The target was orotate phosphoribosyltransferase, with this sequence: MEQYKRDFIEFALSRNVLKFGEFTLKSGRKSPYFFNAGLFNTGADLARLGEFYAAAIQASAVDFDVVFGPAYKGIPIGTSVSVALFNRYGIDKPVCFNRKEVKDHGEGGNLIGSPLQGKILLVDDVITAGTAIRESMELISANQAELAAVLIALNRKERGKGELSAIQEVERDYQCQVLSIIDLDDLMQFIEQDPRYSSHLPEMRAYRAEFGV

The starting antibody Fv, numbered sequentially along its heavy (H:) and light (L:) chains, was: VH: DVQLQESGPSLVKPSQTLSLTCSVTGDFKSVDLLSWIRKFPGNRLEYMGFVTYDGIIFYNPSLKSRISITRDTSKNQYYLDLNSVTTEDTATYYCANENGYYWGQGTLVTVSA VL: DIVLTQSPATLSVTPGNSVSLSCRASQSVNSNLHWYQQKSHESPRLLIKYASTLESGIPSRFSGSGSGTDFTLSINSVETEDFGMYFCQQNYKEPSTFGGGTKLEIK

Modelled complex:
Amino acid sequence: MEQYKRDFIEFALSRNVLKFGEFTLKSGRKSPYFFNAGLFNTGADLARLGEFYAAAIQASAVDFDVVFGPAYKGIPIGTSVSVALFNRYGIDKPVCFNRKEVKDHGEGGNLIGSPLQGKILLVDDVITAGTAIRESMELISANQAELAAVLIALNRKERGKGELSAIQEVERDYQCQVLSIIDLDDLMQFIEQDPRYSSHLPEMRAYRAEFGV
Amino acid sequence: DVQLQESGPSLVKPSQTLSLTCSVTGDFKSVDLLSWIRKFPGNRLEYMGFVTYDGIIFYNPSLKSRISITRDTSKNQYYLDLNSVTTEDTATYYCANENGYYWGQGTLVTVSA
Amino acid sequence: DIVLTQSPATLSVTPGNSVSLSCRASQSVNSNLHWYQQKSHESPRLLIKYASTLESGIPSRFSGSGSGTDFTLSINSVETEDFGMYFCQQNYKEPSTFGGGTKLEIK
């Protein structure tokens, strides 16, 4: 496991963003772990988070022109990633965001920052439903740009109701790559090697055997 | 500005279901995780469980068969149901946000025949 | 469950003096230990998060230290508004747990 992935897991644990135990997901599924990126909520947290996203970008060697962060969670993430790309790697990329539409006033210009042009790296905290991706793809297409990849913090690598994960469905439906800082296999490797958490390994293995993709 | 307020009955009979509401005023997104905590006579605090804005739930194993925590994001409300109560469930019940910065006022619920 | 043991149960102090309150965990909670104040008829008030980080709006006479299993809340030059109950809480391992509290009272 690459060092930045291990460091990200340690960081998430230290901030209670990642926890092991017994949790009930929105679907009703019992999960042996919890991940809530919304708990990254200080300047130091965001600065560190941006560095981890930037490390994942560099490890992937993804080719892109513009960082795009959709409202609202993607805005602080996109900003933090872009700052970290410059500070850590000397990479200075244009940054673009959207605003939410005001229903009663129609759309009065919905992009902020640099033009949405060329190959777009879409950054967000998680993929929970296709709606946010669909909206972003509509904006990307409307500006005659193309999606290079989607980058999220954690890929749970678990099936939905069928055989595919939500992330695999996004990859299929939009012919795109979804990158992540860490995934379920990374978590498994971490707890196998750490006495503080190795007692959770049986439950994590059972979970992956039942729901893993 | 975020404020939390518990509401519900102050008296519940044994074997019935205790049902409480936590009402959130202000930006609903500023409460990423809503916890229920109770304080027994004698100043003992018990963490009961939580629900996140995205619907992830944790229940304290000591209450797992009896507790239900739900939310209605359209009403800015969070709900606690505790089934099959006994006099040992008499406590002041609080709701609180993820970092414990915001707490409701607390509501005393007495379980007695 | 992780047991948090607070000592002393009661601490009598003359205003202007300094005190330290202890919280010990039955197993390591890293730095995921938080301190609350609760006065009569009030809700808990967060003072210190993550063992040592002072919450916004809390007077600088409050400080926290420790990691792992042994934690301390310190109050320099106790003021009359500081009297009440003090609780520690861990949220490192579910379920989150609280200590039994320390009552700070006027001597």

All structures were predicted, and the effect of each mutation on binding was assessed by computation rather than measurement.

Trial 1 combined H:D54F and H:G55N in CDR-H2 and was predicted to diminish binding sharply. In the parent, H:D54 had grazed target K26, and H:G55 had lain lightly against T24, L25 and K26 (residues without a prefix are the target's throughout). The variant had no reliable pose, so its contacts could not be read. Replacing an acid near a lysine with an aromatic ring may have been costly, as may the loss of a glycine that lets a loop turn tightly. The parent was retained.

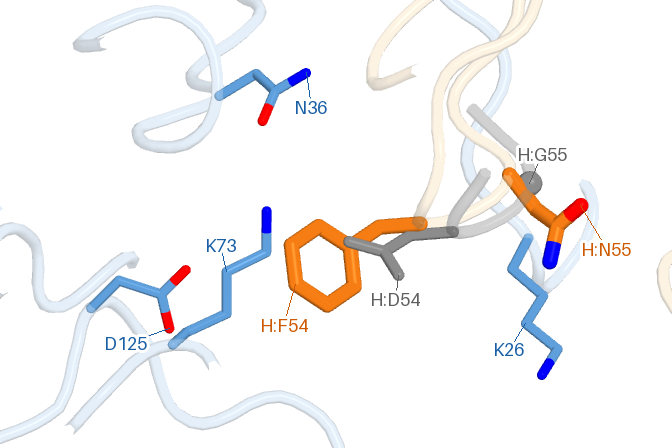
H:D54F and H:G55N near target K26, N36, K73 and D125, with old side chains in gray, new ones in orange and target residues in blue. Throughout, dashed lines are the polar contacts of just the one model drawn; the text goes by what most predictions agree on, which may be fewer bonds.

Trial 2 paired H:D54Y with L:E94M, and the variant ranked far worse. L:E94, in CDR-L3, had packed against K19 and F23 and formed a salt bridge with K19, while H:D54 had only brushed K26. The model could not place the variant with confidence. Methionine can pack but cannot pair with a charge, and removing two acids near target lysines plausibly weakened the electrostatic match. Neither mutation was kept.

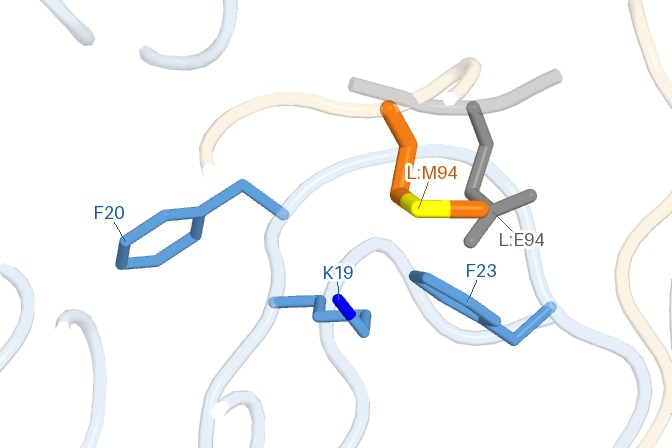
L:E94M beside target K19, F20 and F23.

Trial 3 introduced H:D32E in CDR-H1, which was predicted to boost binding. The aspartate had made only marginal contact with N36 and G38. The glutamate packed against G38 and formed a salt bridge with K73, both in helices of the target. Because the charge was unchanged, the gain probably came from the extra methylene, which carried the carboxylate within reach of the lysine. This variant became the parent.

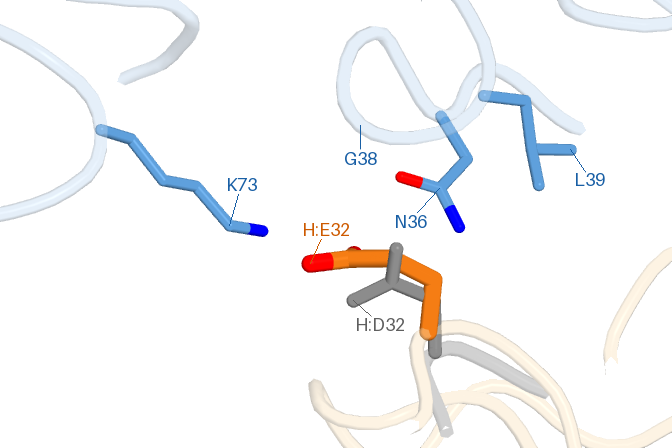
H:D32E with target N36, G38, L39 and K73.

In trial 4, H:F58Q in CDR-H2 was computed to be unfavorable. Both the old phenylalanine and the new glutamine packed against F23, on a target strand. The contact thus survived, but a flexible polar amide was probably a poorer partner for that ring than another aromatic side chain. H:F58 was retained.

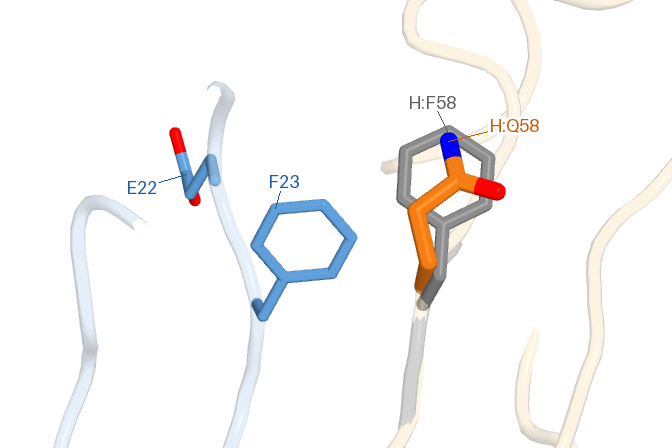
H:F58Q next to target E22 and F23.

Trial 5 tested L:Y50E in CDR-L2, and predicted binding was essentially unchanged. The tyrosine had packed against R15, whereas the glutamate formed a salt bridge with it. Elsewhere, the salt bridge between H:E32 and K73 disappeared. The new ion pair may have been offset by that loss and by the missing ring, and the mutation was not carried forward.

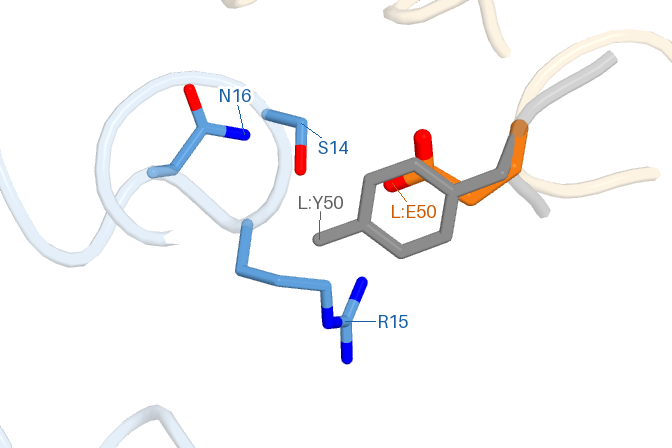
L:Y50E with target S14, R15 and N16.

Trial 6 made H:D54W together with L:N91Q, giving a variant that was much less likely to bind, by the model. In the current parent, H:D54 formed its own salt bridge with K73. L:N91, in CDR-L3, hydrogen-bonded to N16 and, through its backbone, to K19. No dependable pose emerged for the variant. Tryptophan removed the charge and added considerable bulk, a plausible cause of the decline, although the longer amide at L:91 may also have contributed. Both mutations were discarded.

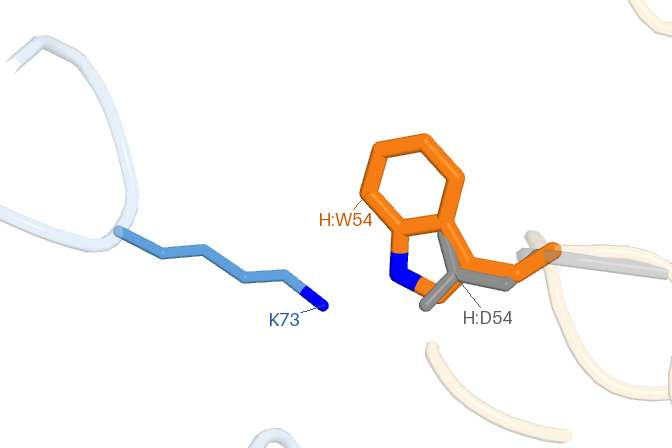
H:D54W near target K73.

In trial 7, H:D54S and L:Y92K were computed to be strongly unfavorable. The parent residues had supplied the H:D54 salt bridge to K73 and a hydrogen bond from L:Y92, in CDR-L3, to Y197. The variant's pose was again uncertain. Serine is small, so bulk at H:54 was an unlikely explanation here. The pair removed a negative charge and added a positive one, which probably suited a surface bearing K19, K73 and R196 poorly. The parent was unchanged.

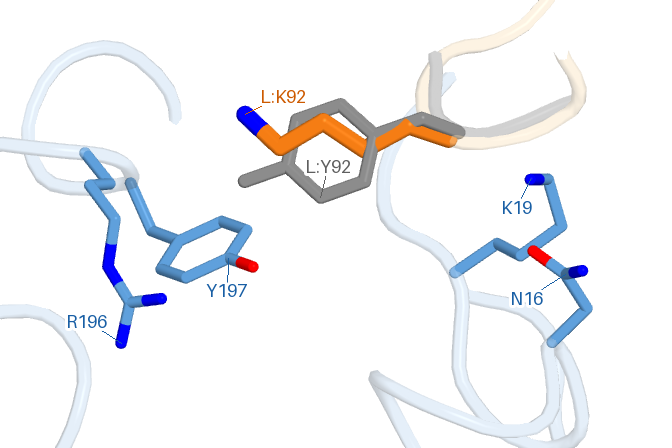
L:Y92K, with the variant laid onto the parent's pose, near target N16, K19, R196 and Y197.

Trial 8 combined H:I57M in CDR-H2 with L:Y92D and ranked about level with the parent. The backbone hydrogen bond between H:57 and T24 persisted, as expected for a main-chain interaction, and the methionine added packing against T24. The aspartate at L:92 lost the hydrogen bond to Y197 and found no stable partner, while L:N30 gained a hydrogen bond to R196. The Y197 bond therefore appeared dispensable, although the new contacts may have compensated for it. Neither mutation was adopted.

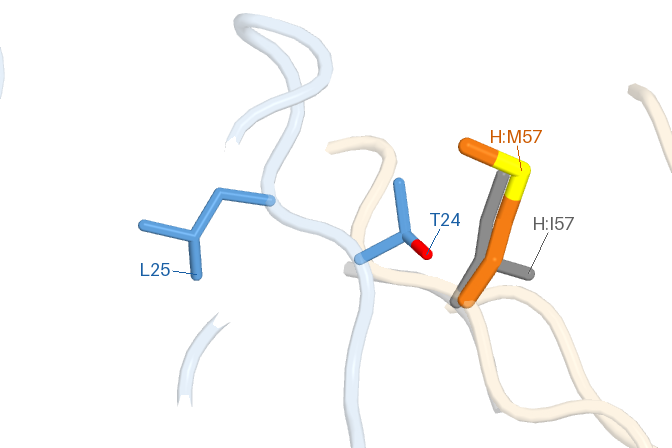
H:I57M alongside target T24 and L25.

Trial 9 made L:N91L alone, with a roughly neutral computed effect. Leucine gave up the asparagine's hydrogen bond to N16 but preserved the backbone hydrogen bond to K19. This suggested that the side-chain amide contributed little net benefit and that a nonpolar residue of similar size fitted equally well. The parent kept its asparagine.

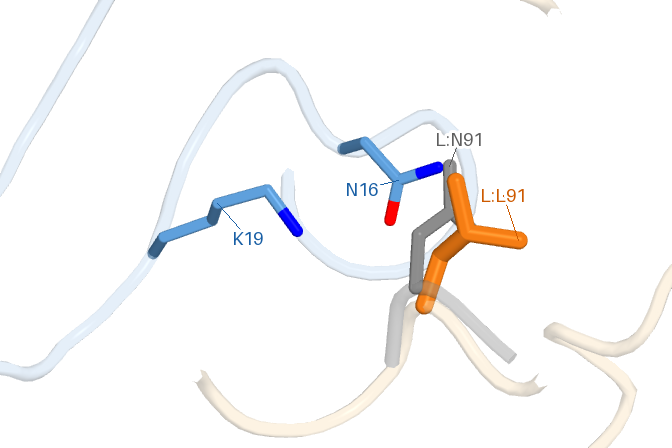
L:N91L with target N16 and K19.

Trial 10 paired H:I56V in CDR-H2 with L:N32Q in CDR-L1, and the variant was more likely to bind, by the model. Valine packed against L25 and F34, as isoleucine had. Glutamine maintained the hydrogen bond to N16 and added packing against S14. The gain came despite the loss of the bond between L:Y92 and Y197 and of the packing between L:E94 and F23. The longer reach of glutamine was one possible reason, and a better fit of the smaller valine was another, since neither was tested alone. Both mutations passed into the new parent.

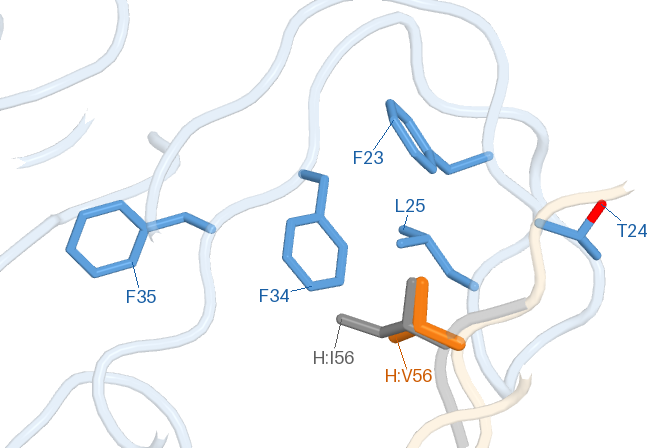
H:I56V among target F23, T24, L25, F34 and F35.

In trial 11, H:D54E and H:E98N together were predicted to diminish binding. In this parent, H:D54 made only slight contact with K26, K73 and I127, and the glutamate merely skimmed the two lysines. H:E98, in CDR-H3, had packed against L39, whereas the shorter, neutral asparagine held no consistent contact. That lost packing may explain the decline. The penalty was milder than in the trials that removed the H:54 charge, consistent with a preference for an acid there, although the accompanying mutations differed. The variant was set aside.

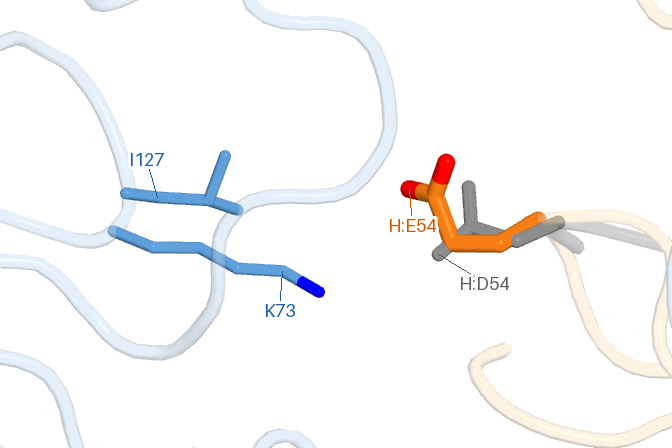
H:D54E near target K73 and I127.

Trial 12 introduced H:E32Y and H:G55A, which ranked far worse than the parent. Tyrosine still packed against G38 and gained a backbone hydrogen bond with N36, but the salt bridge to K73 was lost. Alanine packed against K26, which the glycine had only grazed. In addition, L:E94 regained its packing on F23, and the framework residue H:R71 no longer lay close to the like-charged K26. These apparent gains were presumably outweighed by the missing ion pair, by strain from replacing the loop glycine, or by both. Neither mutation was retained.

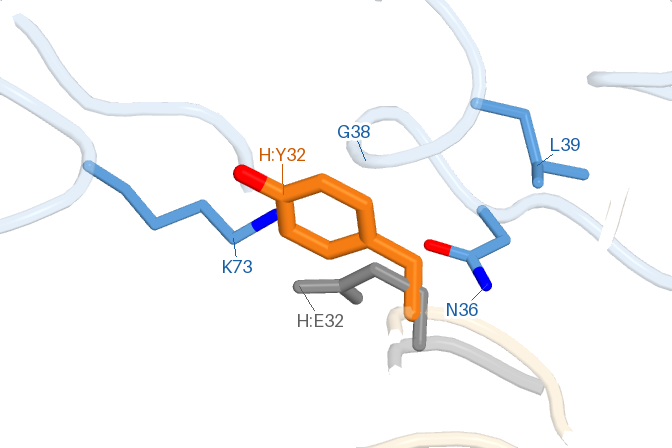
H:E32Y with target N36, G38, L39 and K73.

Trial 13 combined the reversion H:E32D with H:F58Y and was computed to be unfavorable. The aspartate lost the G38 packing and the K73 salt bridge, and only brushed N36, G38 and L39. Tyrosine at H:58 packed against F23 as phenylalanine had. The result mirrored trial 3 and pointed to the shortened acid as the likely cause, although an effect of the added hydroxyl could not be excluded. The parent stood.

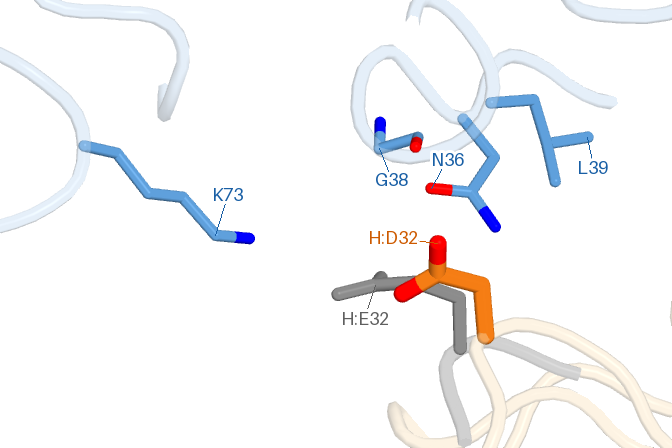
H:E32D with target N36, G38, L39 and K73.

In trial 14, H:T52Y in CDR-H2 and L:Y92W were predicted to diminish binding greatly. H:T52 had packed against F34, and the tyrosine extended this packing to N36 and L39 and hydrogen-bonded to the backbone of G38. Tryptophan packed against Y197, where L:Y92 had only lightly touched K19, R196 and Y197. H:R71 also ceased to lie near K26. These contacts did not explain the outcome, though the larger rings may have crowded the interface. The mutations were not kept.

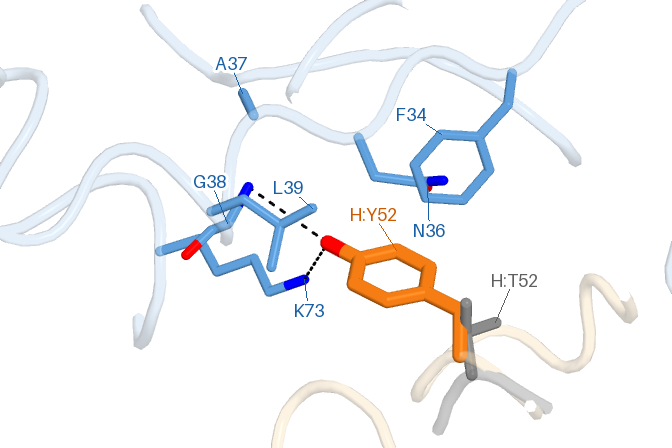
H:T52Y among target F34, N36, A37, G38, L39 and K73.

The best design was the variant from trial 10, carrying H:D32E, H:I56V and L:N32Q. It ranked far better than the starting design, and its interface was predicted with confidence.

Its sequence was: VH: DVQLQESGPSLVKPSQTLSLTCSVTGDFKSVELLSWIRKFPGNRLEYMGFVTYDGVIFYNPSLKSRISITRDTSKNQYYLDLNSVTTEDTATYYCANENGYYWGQGTLVTVSA VL: DIVLTQSPATLSVTPGNSVSLSCRASQSVNSQLHWYQQKSHESPRLLIKYASTLESGIPSRFSGSGSGTDFTLSINSVETEDFGMYFCQQNYKEPSTFGGGTKLEIK

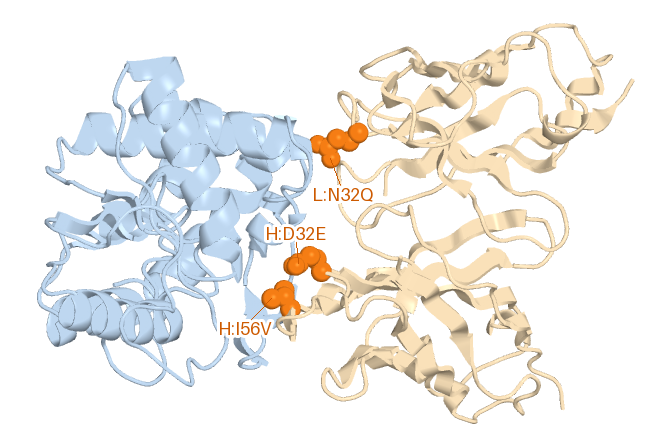
The final complex, with the target in pale blue, the binder in pale orange and the side chains that differ from the start as orange spheres.

Overall, the predictions favored acids facing the target's lysines, around a compact hydrophobic core. Glutamate at H:32, long enough to reach K73, was the best-supported choice. L:E94 paired with K19 and H:E98 packed against L39, and aspartate at H:54 and glycine at H:55 appeared worth keeping, although these four were only changed in pairs of mutations. The core consisted of H:F50, H:T52, H:V56 and H:F58 against F23, L25 and F34, with an aromatic ring preferred over an amide at H:58. On the light chain, glutamine at L:32 engaged S14 and N16, and R15 accepted either tyrosine or glutamate at L:50. H:57 and L:91 bonded through their backbones to T24 and K19 and tolerated the substitutions methionine and leucine, respectively. The model disfavored variants that removed the H:54 charge, shortened or neutralized H:32, placed lysine at L:92, or enlarged H:52 and L:92 together, and additional contacts alone did not ensure better predicted binding.